# Side-chain choices for a nanobody against an acyl carrier protein

The target was the acyl carrier protein from Halobacillus.

Target sequence: MADVFDFDQFKSKKEMKKVTKENIVYEIFLSTVTYVQRHSVVYYDNPLEYITTDTSLYDLFKGDHTSFFTAFEELIQYWNIDIDLKETLPADQEFDRFSTIGDVCMFIERRVDGSNA

Starting nanobody, numbered sequentially along the chain: QVQLVESGGGLVQAGGSLRLSCAASGYTSGIRIMGWFRQAPGKEREGVAAMRLLSDTTLYADSVKGRFTISRDKGKNTVYLQMDSLKPEDTATYYCAASQVISGGRLYNHWGQGTQVTVSS

In silico complex, binder last:
Amino acid sequence: MADVFDFDQFKSKKEMKKVTKENIVYEIFLSTVTYVQRHSVVYYDNPLEYITTDTSLYDLFKGDHTSFFTAFEELIQYWNIDIDLKETLPADQEFDRFSTIGDVCMFIERRVDGSNA
Amino acid sequence: QVQLVESGGGLVQAGGSLRLSCAASGYTSGIRIMGWFRQAPGKEREGVAAMRLLSDTTLYADSVKGRFTISRDKGKNTVYLQMDSLKPEDTATYYCAASQVISGGRLYNHWGQGTQVTVSS
């Protein structure tokens, strides 16, 4: 995923949906990778070279549900998203609900892009 | 509530330097990007420099690249714009801006009041 960082982040609210989406999508990916790498078993010094939206969360965490839960909790706090974590990540189903980095990114994008703004 | 306060503007001769500061205060949790815009009379406001706080990734307008440097204090919501090799065309009101993720994942942009930079020939 290519970085999109430009001044259109500060466009008016009406224009934000057309232009800001690309800028926010990369930041969602960046933050997801950042918080996943803080807790995952598999670690890369330069994670943006190796991790893509198709990268398996199960493989990164070696099946450790607790570490993934912690990473997810920190990530949604970064985005100020208010959800029921136990309902969103039911025990023993965390990697079924979220298989890839991209699945987490889409969850966040829907709640940032589609919030009551 | 977030307040952005710019300082460091003034009058300087062409070729000179100025350092702008912007301090964010109030409820600053969730600020994700801080940056600088400028507007000259009769012109549209344009971006100058910005920084992602999560990664320290920087962005510069082509017209200032190599001459201006954005930086921040570690652990604070204060950003600086070091402006070197100033030209008369850099004359403008410079605004600090911040983008914050607030309750419910909503995005909100904050703007400072602006500080005048005047570059004389």
């Amino acid at each position: 995923m290519a970085d999109v960082f430009d001044f259109d982040q500060f466009k008016s609210k009406k224009e934000m949906k057309k232009v800001t989406k690309e800028n926010i999508v990369y930041e969602i990916f960046l933050s997801t990778v950042t918080y996943v790498q803080r807790h995952s078993v598999v670690y890369y010094d330069n994670p943006l070279e190796y991790i893509t939206t198709d990268t398996s969360l199960y493989d990164l965490f070696k099946g450790d549900h607790t570490s993934f839960f912690t990473a997810f909790e920190e990530l949604i706090q970064y985005w100020n998203i208010d959800i029921d974590l136990k309902e969103t990540l039911p025990a023993d189903q965390e990697f079924d609900r979220f298989s890839t980095i991209g699945d987490v990114c889409m969850f966040i994008e829907r709640r940032v892009d589609g919030s009551n703004a | 509530q977030v307040q952005l306060v710019e300082s460091g503007g003034g009058l300087v001769q062409a070729g000179g330097s100025l350092r702008l500061s912007c301090a964010a205060s109030g409820y600053t949790s969730g600020i994700r990007i801080m940056g600088w815009f400028r507007q000259a009379p009769g012109k549209e406001r344009e971006g100058v420099a910005a920084m992602r706080l999560l990664s320290d990734t920087t962005l510069y307008a082509d017209s200032v690249k190599g001459r201006f440097t954005i930086s921040r204090d570690k652990g604070k919501n204060t950003v600086y714009l070091q402006m070197d090799s100033l030209k008369p065309e850099d004359t403008a009101t410079y605004y600090c801006a911040a983008s914050q993720v607030i309750s419910g994942g909503r995005l909100y942009n904050h703007w400072g009041q602006g500080t005048q930079v005047t570059v004389s020939s």

All structures and binding outcomes here were predicted, and none was checked by experiment.

## The CDR1 and CDR2 surface

Round 1 tried I33T, L54F and T57V. The binder's Ile33 had rested against target Phe5, Gln9 and Phe10, its Leu54 against target Ser31, Thr34 and Tyr78, and its Thr57 against target Phe5. In silico, affinity fell sharply relative to the starting design, which remained the template (the best design so far). No reliable pose emerged, though polar threonine may have suited the phenylalanines less than isoleucine had.

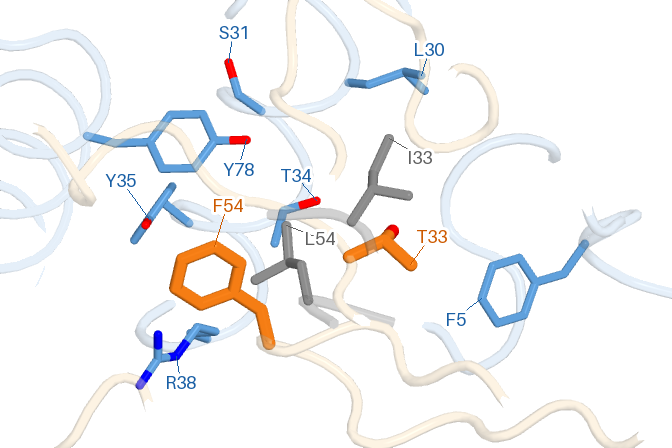
L54F and I33T, with old side chains gray, new ones orange, and target residues including Phe5, Thr34 and Tyr78 blue. Each close-up shows one of several predicted models, with close polar atoms joined by dashes; a bond that most other predictions lack is treated as absent in the text.

Round 2 combined S29D, R52Y and S103P. Binder Arg52 had formed a salt bridge with target Asp3, hydrogen-bonded to the Val4 backbone and touched Phe5 and Tyr26. Binder Ser29 had no steady partner, and Ser103 grazed target Asn80. These replacements yielded a binder predicted to grip more firmly, and it became the template.

The pose shifted, with Tyr52 hydrogen-bonding to target Asn23 and lying against Tyr26, Glu27 and Leu30. A ring with a polar tip plausibly suited this partly greasy helix face. Binder Asp29 and Pro103 gained no contacts but could have altered loop shape, so the credit could not be divided.

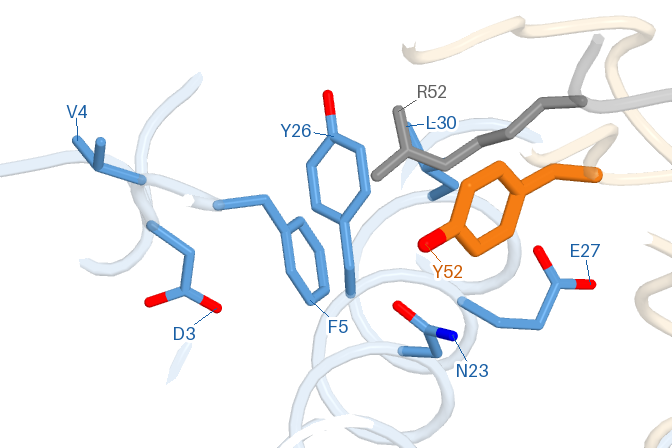
R52Y among target Asp3, Phe5, Asn23, Tyr26, Glu27 and Leu30.

Round 3 brought A50P, Y52W and S55P. Flanking that tyrosine, binder Ala50 had lacked a steady contact and Ser55 had brushed target Leu30 and Thr34. The variant was predicted to associate far less readily than the template. Trp52 bonded to the target's Asn23 backbone, Pro50 grazed the same residue and Pro55 met target Leu30, but binder Thr57 and Leu59 lost contacts. Two prolines and a larger ring may have distorted CDR2.

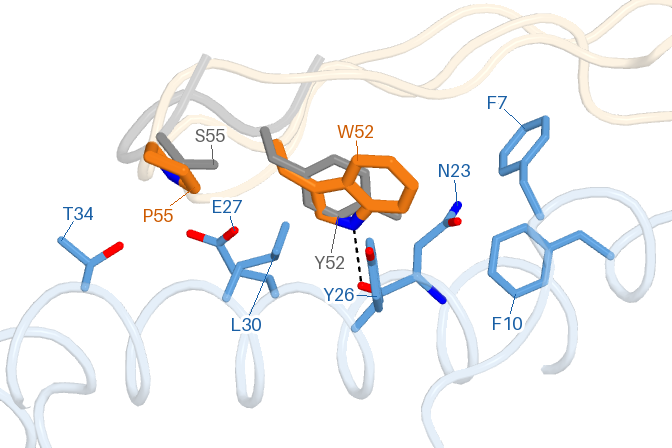
Y52W and S55P near target Asn23, Tyr26 and Leu30.

Round 4 tested R32S, I33R and P103K. Binder Arg32 had bonded to the backbone of target Tyr78, Ile33 had touched target Asn23, Ile24 and Glu27, and Pro103 had grazed target Asn80. Computed affinity dropped far below the template's. Ser32 gained a hydrogen bond and Arg33 a salt bridge to target Glu27, while Lys103 stayed peripheral. However, the pose moved, and losing hydrogen bonds to target Asn23 and Asn80 probably outweighed those gains.

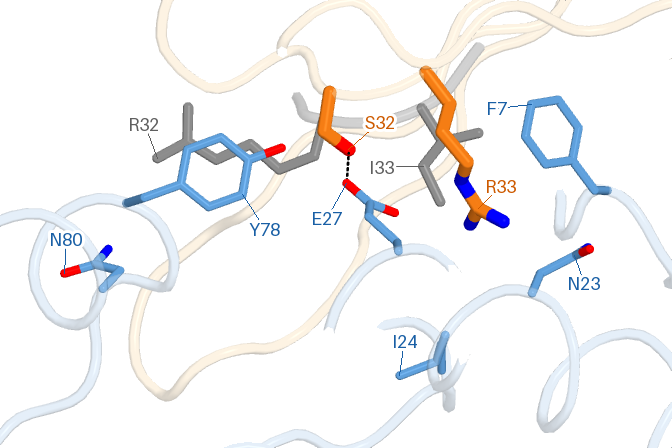
I33R and R32S near target Asn23, Glu27 and Tyr78.

Round 5 made Y52R, L107F and Y108K. Binder Tyr52 had held target Asn23, Leu107 had contacted target Ile24, Asp113 and Gly114, and Tyr108 had skimmed target Asn116. The modelled grip was much weaker than the template's. No dependable pose was found, but flexible, charged arginine may have been a poor substitute for a ring lying on the helix.

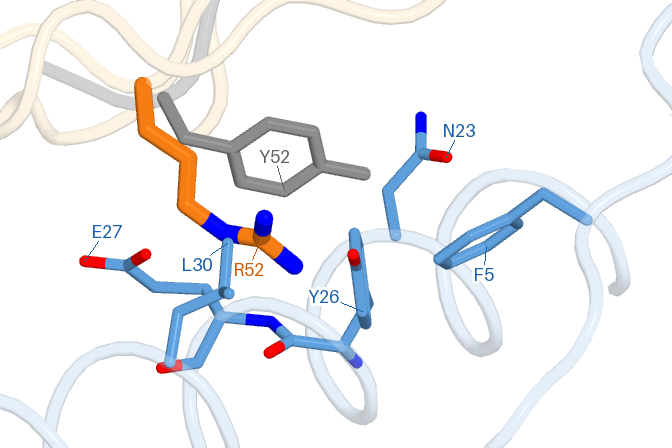
Y52R overlaid on the template's pose, near target Asn23, Tyr26 and Glu27.

Round 6 used I33R, T57R and P103A, where the old residues had met the target's Asn23 region, Leu30 and, faintly, Asn80, respectively. Predicted association was far poorer than the template's, and the binder could not be placed with confidence. Two long, charged side chains possibly crowded a surface that compact ones had fitted.

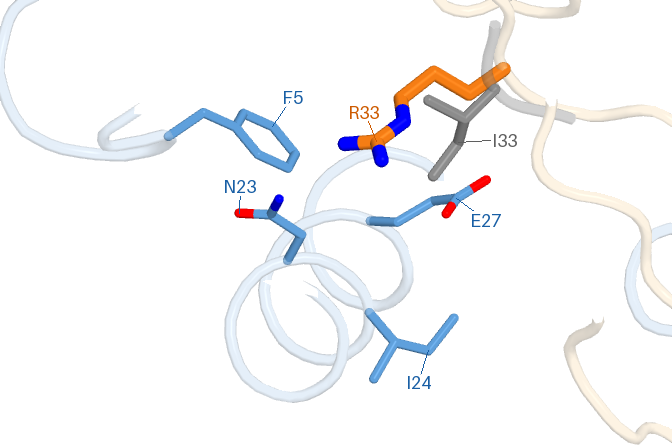
I33R beside target Phe5, Asn23, Ile24 and Glu27.

## The CDR3 backbone and neighbouring loops

Round 7 introduced L59N, G104T and G105I. Binder Leu59 had leaned on target Tyr26. Both glycines had made backbone hydrogen bonds to target Asn80, and Gly105 also to target Asp113. In silico, affinity declined steeply from the template's, with no trustworthy pose. Glycine allows backbone angles that branched residues resist, so the loop may have lost its bonding geometry.

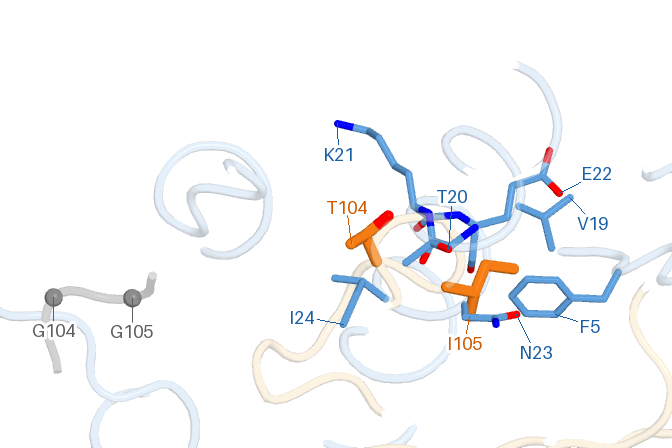
G105I and G104T overlaid on the template's pose, with target Thr20, Asn23 and Ile24.

Round 8 tried V101A, G104F and L107P. Binder Val101 had touched target Trp79 and, like Gly104, bonded to target Asn80, while Leu107 had bonded to the target's Asp113 backbone. The result was expected to hold far less firmly than the template. Its placement was unresolved, although proline, lacking a backbone NH, could have disrupted that last bond.

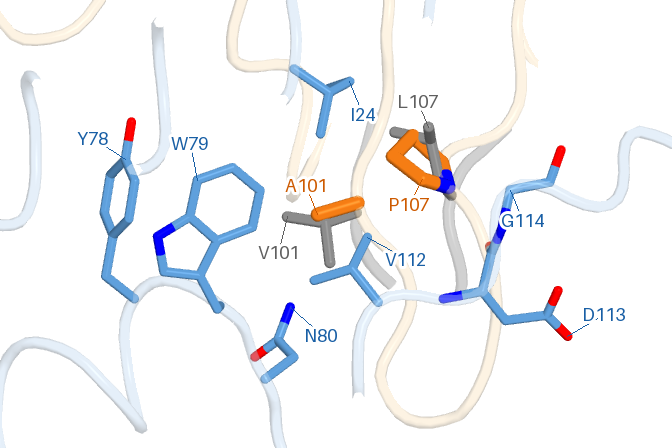
L107P and V101A overlaid on the template's pose, near target Ile24, Trp79 and Asp113.

Round 9 combined Y52L, I102L and L107Y. Binder Tyr52 had bonded to target Asn23, Ile102 had brushed target Asn80, and Leu107 had covered target Ile24. The variant was predicted to associate much less readily than the template. No pose was convincing, but leucine's side chain could not have supplied the hydrogen bond at position 52, which may have mattered.

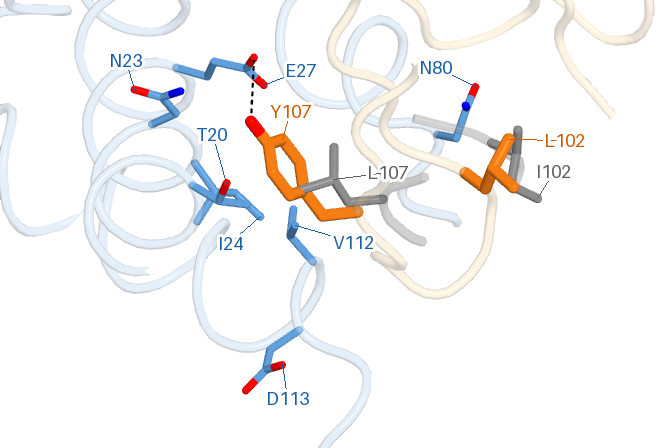
L107Y and I102L near target Ile24, Asn80 and Asp113.

Round 10 tested R32Y, L54P and L59I. Binder Arg32 had met target Tyr78, Leu54 had nestled among target Ser31, Thr34, Tyr35 and Tyr78, and Leu59 had touched target Tyr26. Computed affinity was far lower than the template's, and the pose was uncertain. Proline perhaps bent CDR2 while leaving leucine's niche underfilled.

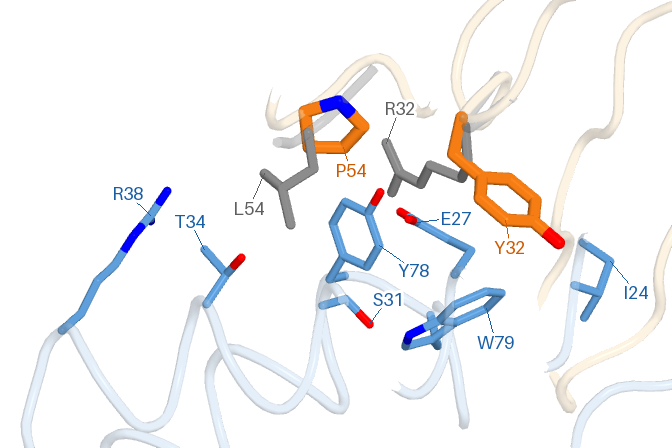
L54P and R32Y overlaid on the template's pose, near target Ser31, Thr34 and Tyr78.

Round 11 made L59F, V101I and G105R, changing the binder's contacts with target Tyr26, with Trp79, and with the Asn80 and Asp113 backbones, respectively. The predicted hold was much looser than the template's. No reliable contacts could be read; as in round 7, position 105 may have had no room for a side chain.

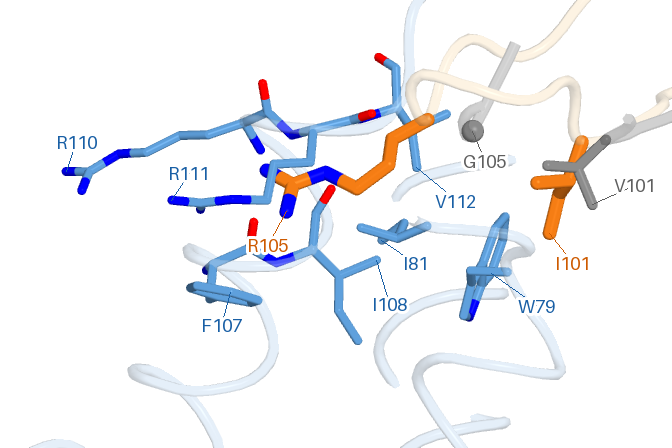
G105R and V101I overlaid on the template's pose, near target Trp79, Arg110 and Arg111.

Round 12 brought S55N, I102R and L107F. Binder Ser55 had skimmed target Leu30 and Thr34, Ile102 had grazed target Asn80, and Leu107 had engaged target Ile24 and Asp113. Modelled association fell far short of the template's. Asn55 bonded to target Thr34 and Arg102 stayed marginal, while Phe107 reached target Trp79 and Val112 but lost the backbone bond to Asp113. The pose shifted toward target Phe5, suggesting that the new contacts came at the expense of the existing fit.

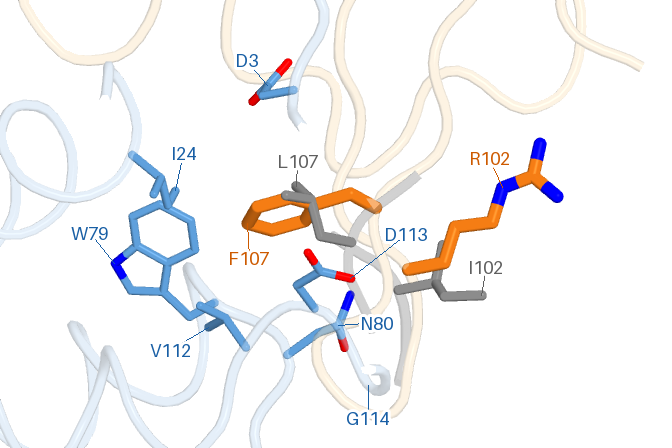
L107F and I102R near target Ile24, Trp79, Asn80 and Val112.

## Around the target's Ile24, Glu27 and Tyr78

Round 13 used R32T, Y52L and G105D. The old residues had hydrogen-bonded to target Tyr78, to Asn23, and to Asn80 and Asp113, respectively. In silico, affinity sank far below the template's, and no pose was dependable. Disturbing bonding positions in all three loops was probably too much, and Asp105 may also have repelled target Asp113.

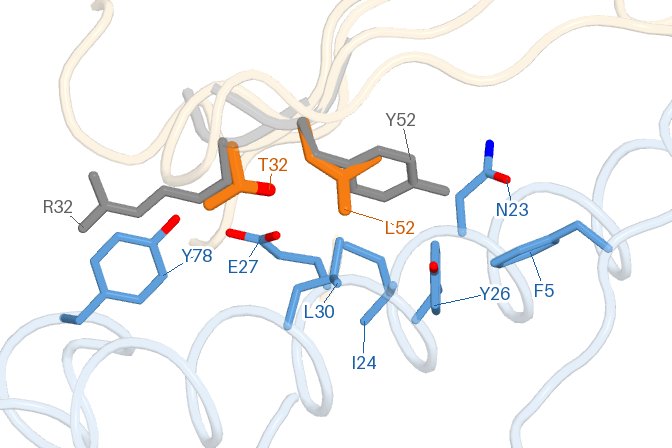
Y52L and R32T overlaid on the template's pose, near target Asn23, Glu27 and Tyr78.

Round 14 tried R32Q, S99N and N109F. Binder Arg32 had rested on target Tyr78 and bonded to its backbone, Ser99 had scarcely reached target Thr20 and Ile24, and Asn109 had touched target Thr20. This yielded a binder predicted to grip more firmly than the template, and all three replacements were carried forward.

Gln32 gave up the backbone bond but lay against target Glu27, Tyr78 and Trp79. Asn99 settled onto target Ile24, which binder Ile33 released. Phe109 kept the contact with target Thr20, and binder Leu107 added target Val112. Closer packing was the likely benefit, though no single replacement could be credited.

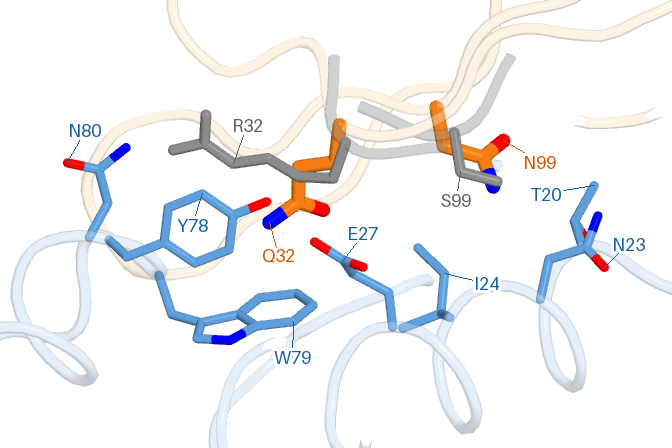
R32Q and S99N near target Ile24, Glu27, Tyr78 and Trp79.

Round 15 applied Q32V, L59W and G104Y. Binder Gln32 had spanned target Glu27, Tyr78 and Trp79, Leu59 had met target Tyr26, and Gly104 had bonded to target Asn80. The variant was expected to associate far less readily than the new template. Its pose was unresolved, but losing Gly104 may again have strained the CDR3 turn.

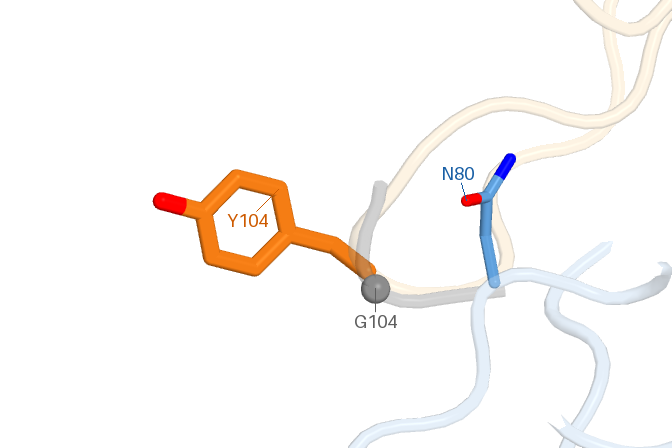
G104Y overlaid on the template's pose, beside target Asn80.

Round 16 combined N99S, L107F and F109N. Binder Asn99 and Leu107 had shared target Ile24, the leucine also lining target Val112 through Gly114, and Phe109 had covered target Thr20. Computed affinity declined steeply from the template's. Ser99 only grazed target Ile24, yet Phe107 and Asn109 kept their predecessors' partners, so the contacts did not explain so large a drop.

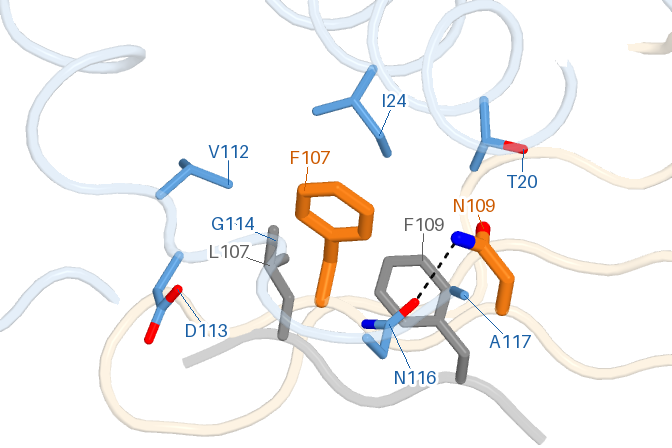
L107F and F109N near target Thr20, Ile24 and Asp113.

Round 17 tested Y52V, L107V and F109M. Binder Tyr52 had stretched from target Asn23 to Leu30, Leu107 had bridged target Ile24 and the Asp113 region, and Phe109 had touched target Thr20. The modelled grip was much weaker than the template's. Val52 retained only target Leu30. Val107 kept target Ile24 and Asp113 and, like Met109, reached target Ala117, while binder Asn99 lost its contact. The smaller side chains probably covered too little of the helix.

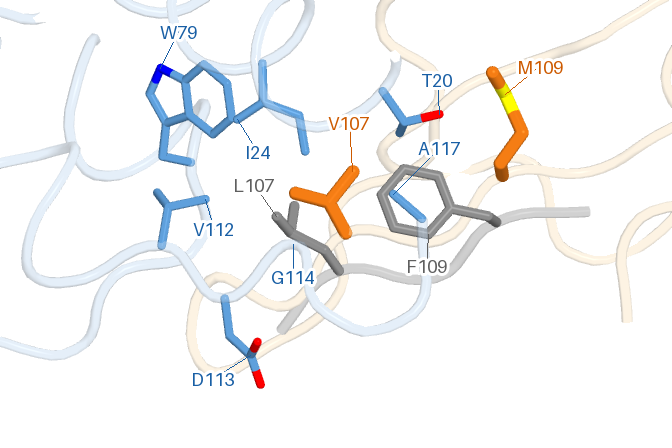
L107V and F109M near target Thr20, Ile24 and Ala117.

Round 18 made I33H, L59N and Y108F. Binder Ile33 had touched target Asn23 and Glu27, Leu59 target Tyr26, and Tyr108 target Asn116. Predicted association was far poorer than the template's. In a shifted pose, His33 met target Val4 and Phe5 and bonded to Glu27, Asn59 met target Phe7, and Phe108 had no steady partner. Binder Tyr52 lost its bond to target Asn23, apparently a poor trade for the new contacts.

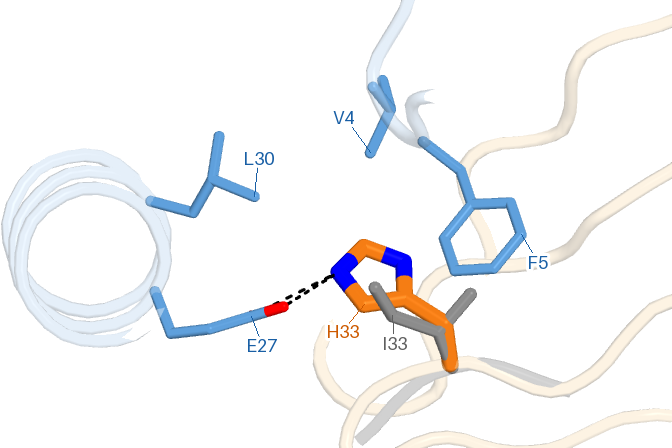
I33H, with the template overlaid on the new pose, near target Val4, Phe5 and Glu27.

Round 19 introduced Y52M, T57F and V101L. Binder Tyr52 had bonded to target Asn23, Thr57 had touched target Leu30, and Val101 had engaged target Trp79 and Asn80. In silico, affinity fell far below the template's, leaving no credible pose. Methionine lacked tyrosine's ring and hydroxyl, and the other two replacements may have caused crowding.

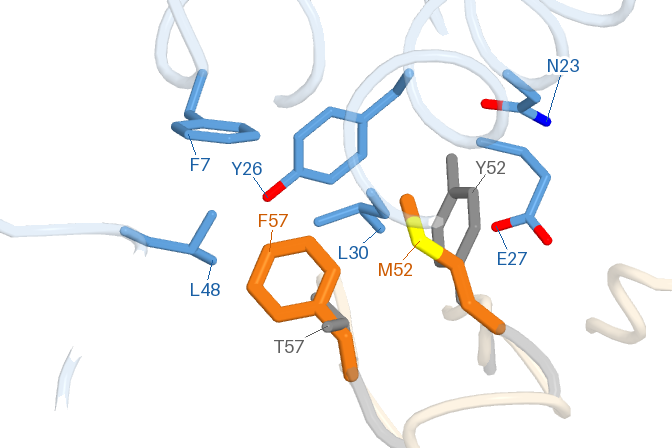
Y52M and T57F overlaid on the template's pose, near target Asn23, Tyr26 and Leu30.

## The whole interface

The best design was that of round 14, carrying S29D, R32Q, R52Y, S99N, S103P and N109F. It had a confidently modelled interface and was predicted to bind far better than the starting nanobody.

Final sequence: QVQLVESGGGLVQAGGSLRLSCAASGYTDGIQIMGWFRQAPGKEREGVAAMYLLSDTTLYADSVKGRFTISRDKGKNTVYLQMDSLKPEDTATYYCAANQVIPGGRLYFHWGQGTQVTVSS

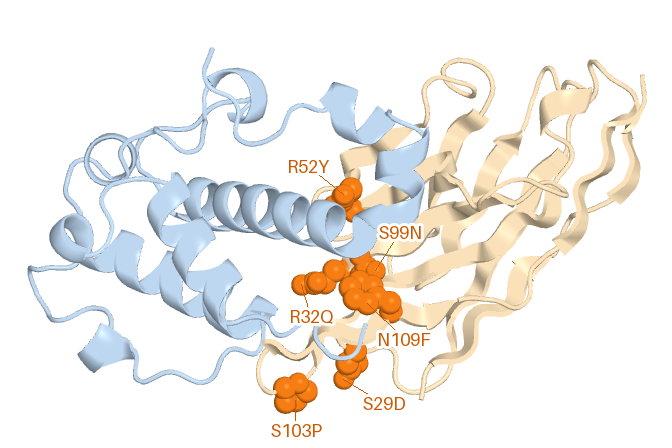
The final complex, with the target pale blue, the binder pale orange and side chains differing from the start as orange spheres.

The predictions favored a binder covering the target's helix from Thr20 to Tyr35. That meant a ring with a hydrogen-bonding tip at binder position 52, supported by aliphatic Ile33, Leu54 and Leu59 and compact Thr57. As a group, they also favored neutral amides at positions 32 and 99 and an aromatic ring at 109. In CDR3, they favored Val101 against target Trp79, Gly104 and Gly105 for backbone bonds at target Asn80 and Asp113, and Leu107 between target Ile24 and Val112. Binder Arg106 formed a salt bridge with target Asp113 but was never varied.

The predictions disfavored variants that replaced Tyr52, Leu107 or either glycine, put polar or charged residues at position 33, introduced proline into CDR2, or drew the binder back toward target Phe5. Because every replacement came with two others, these were patterns across combinations, with no single position tested alone.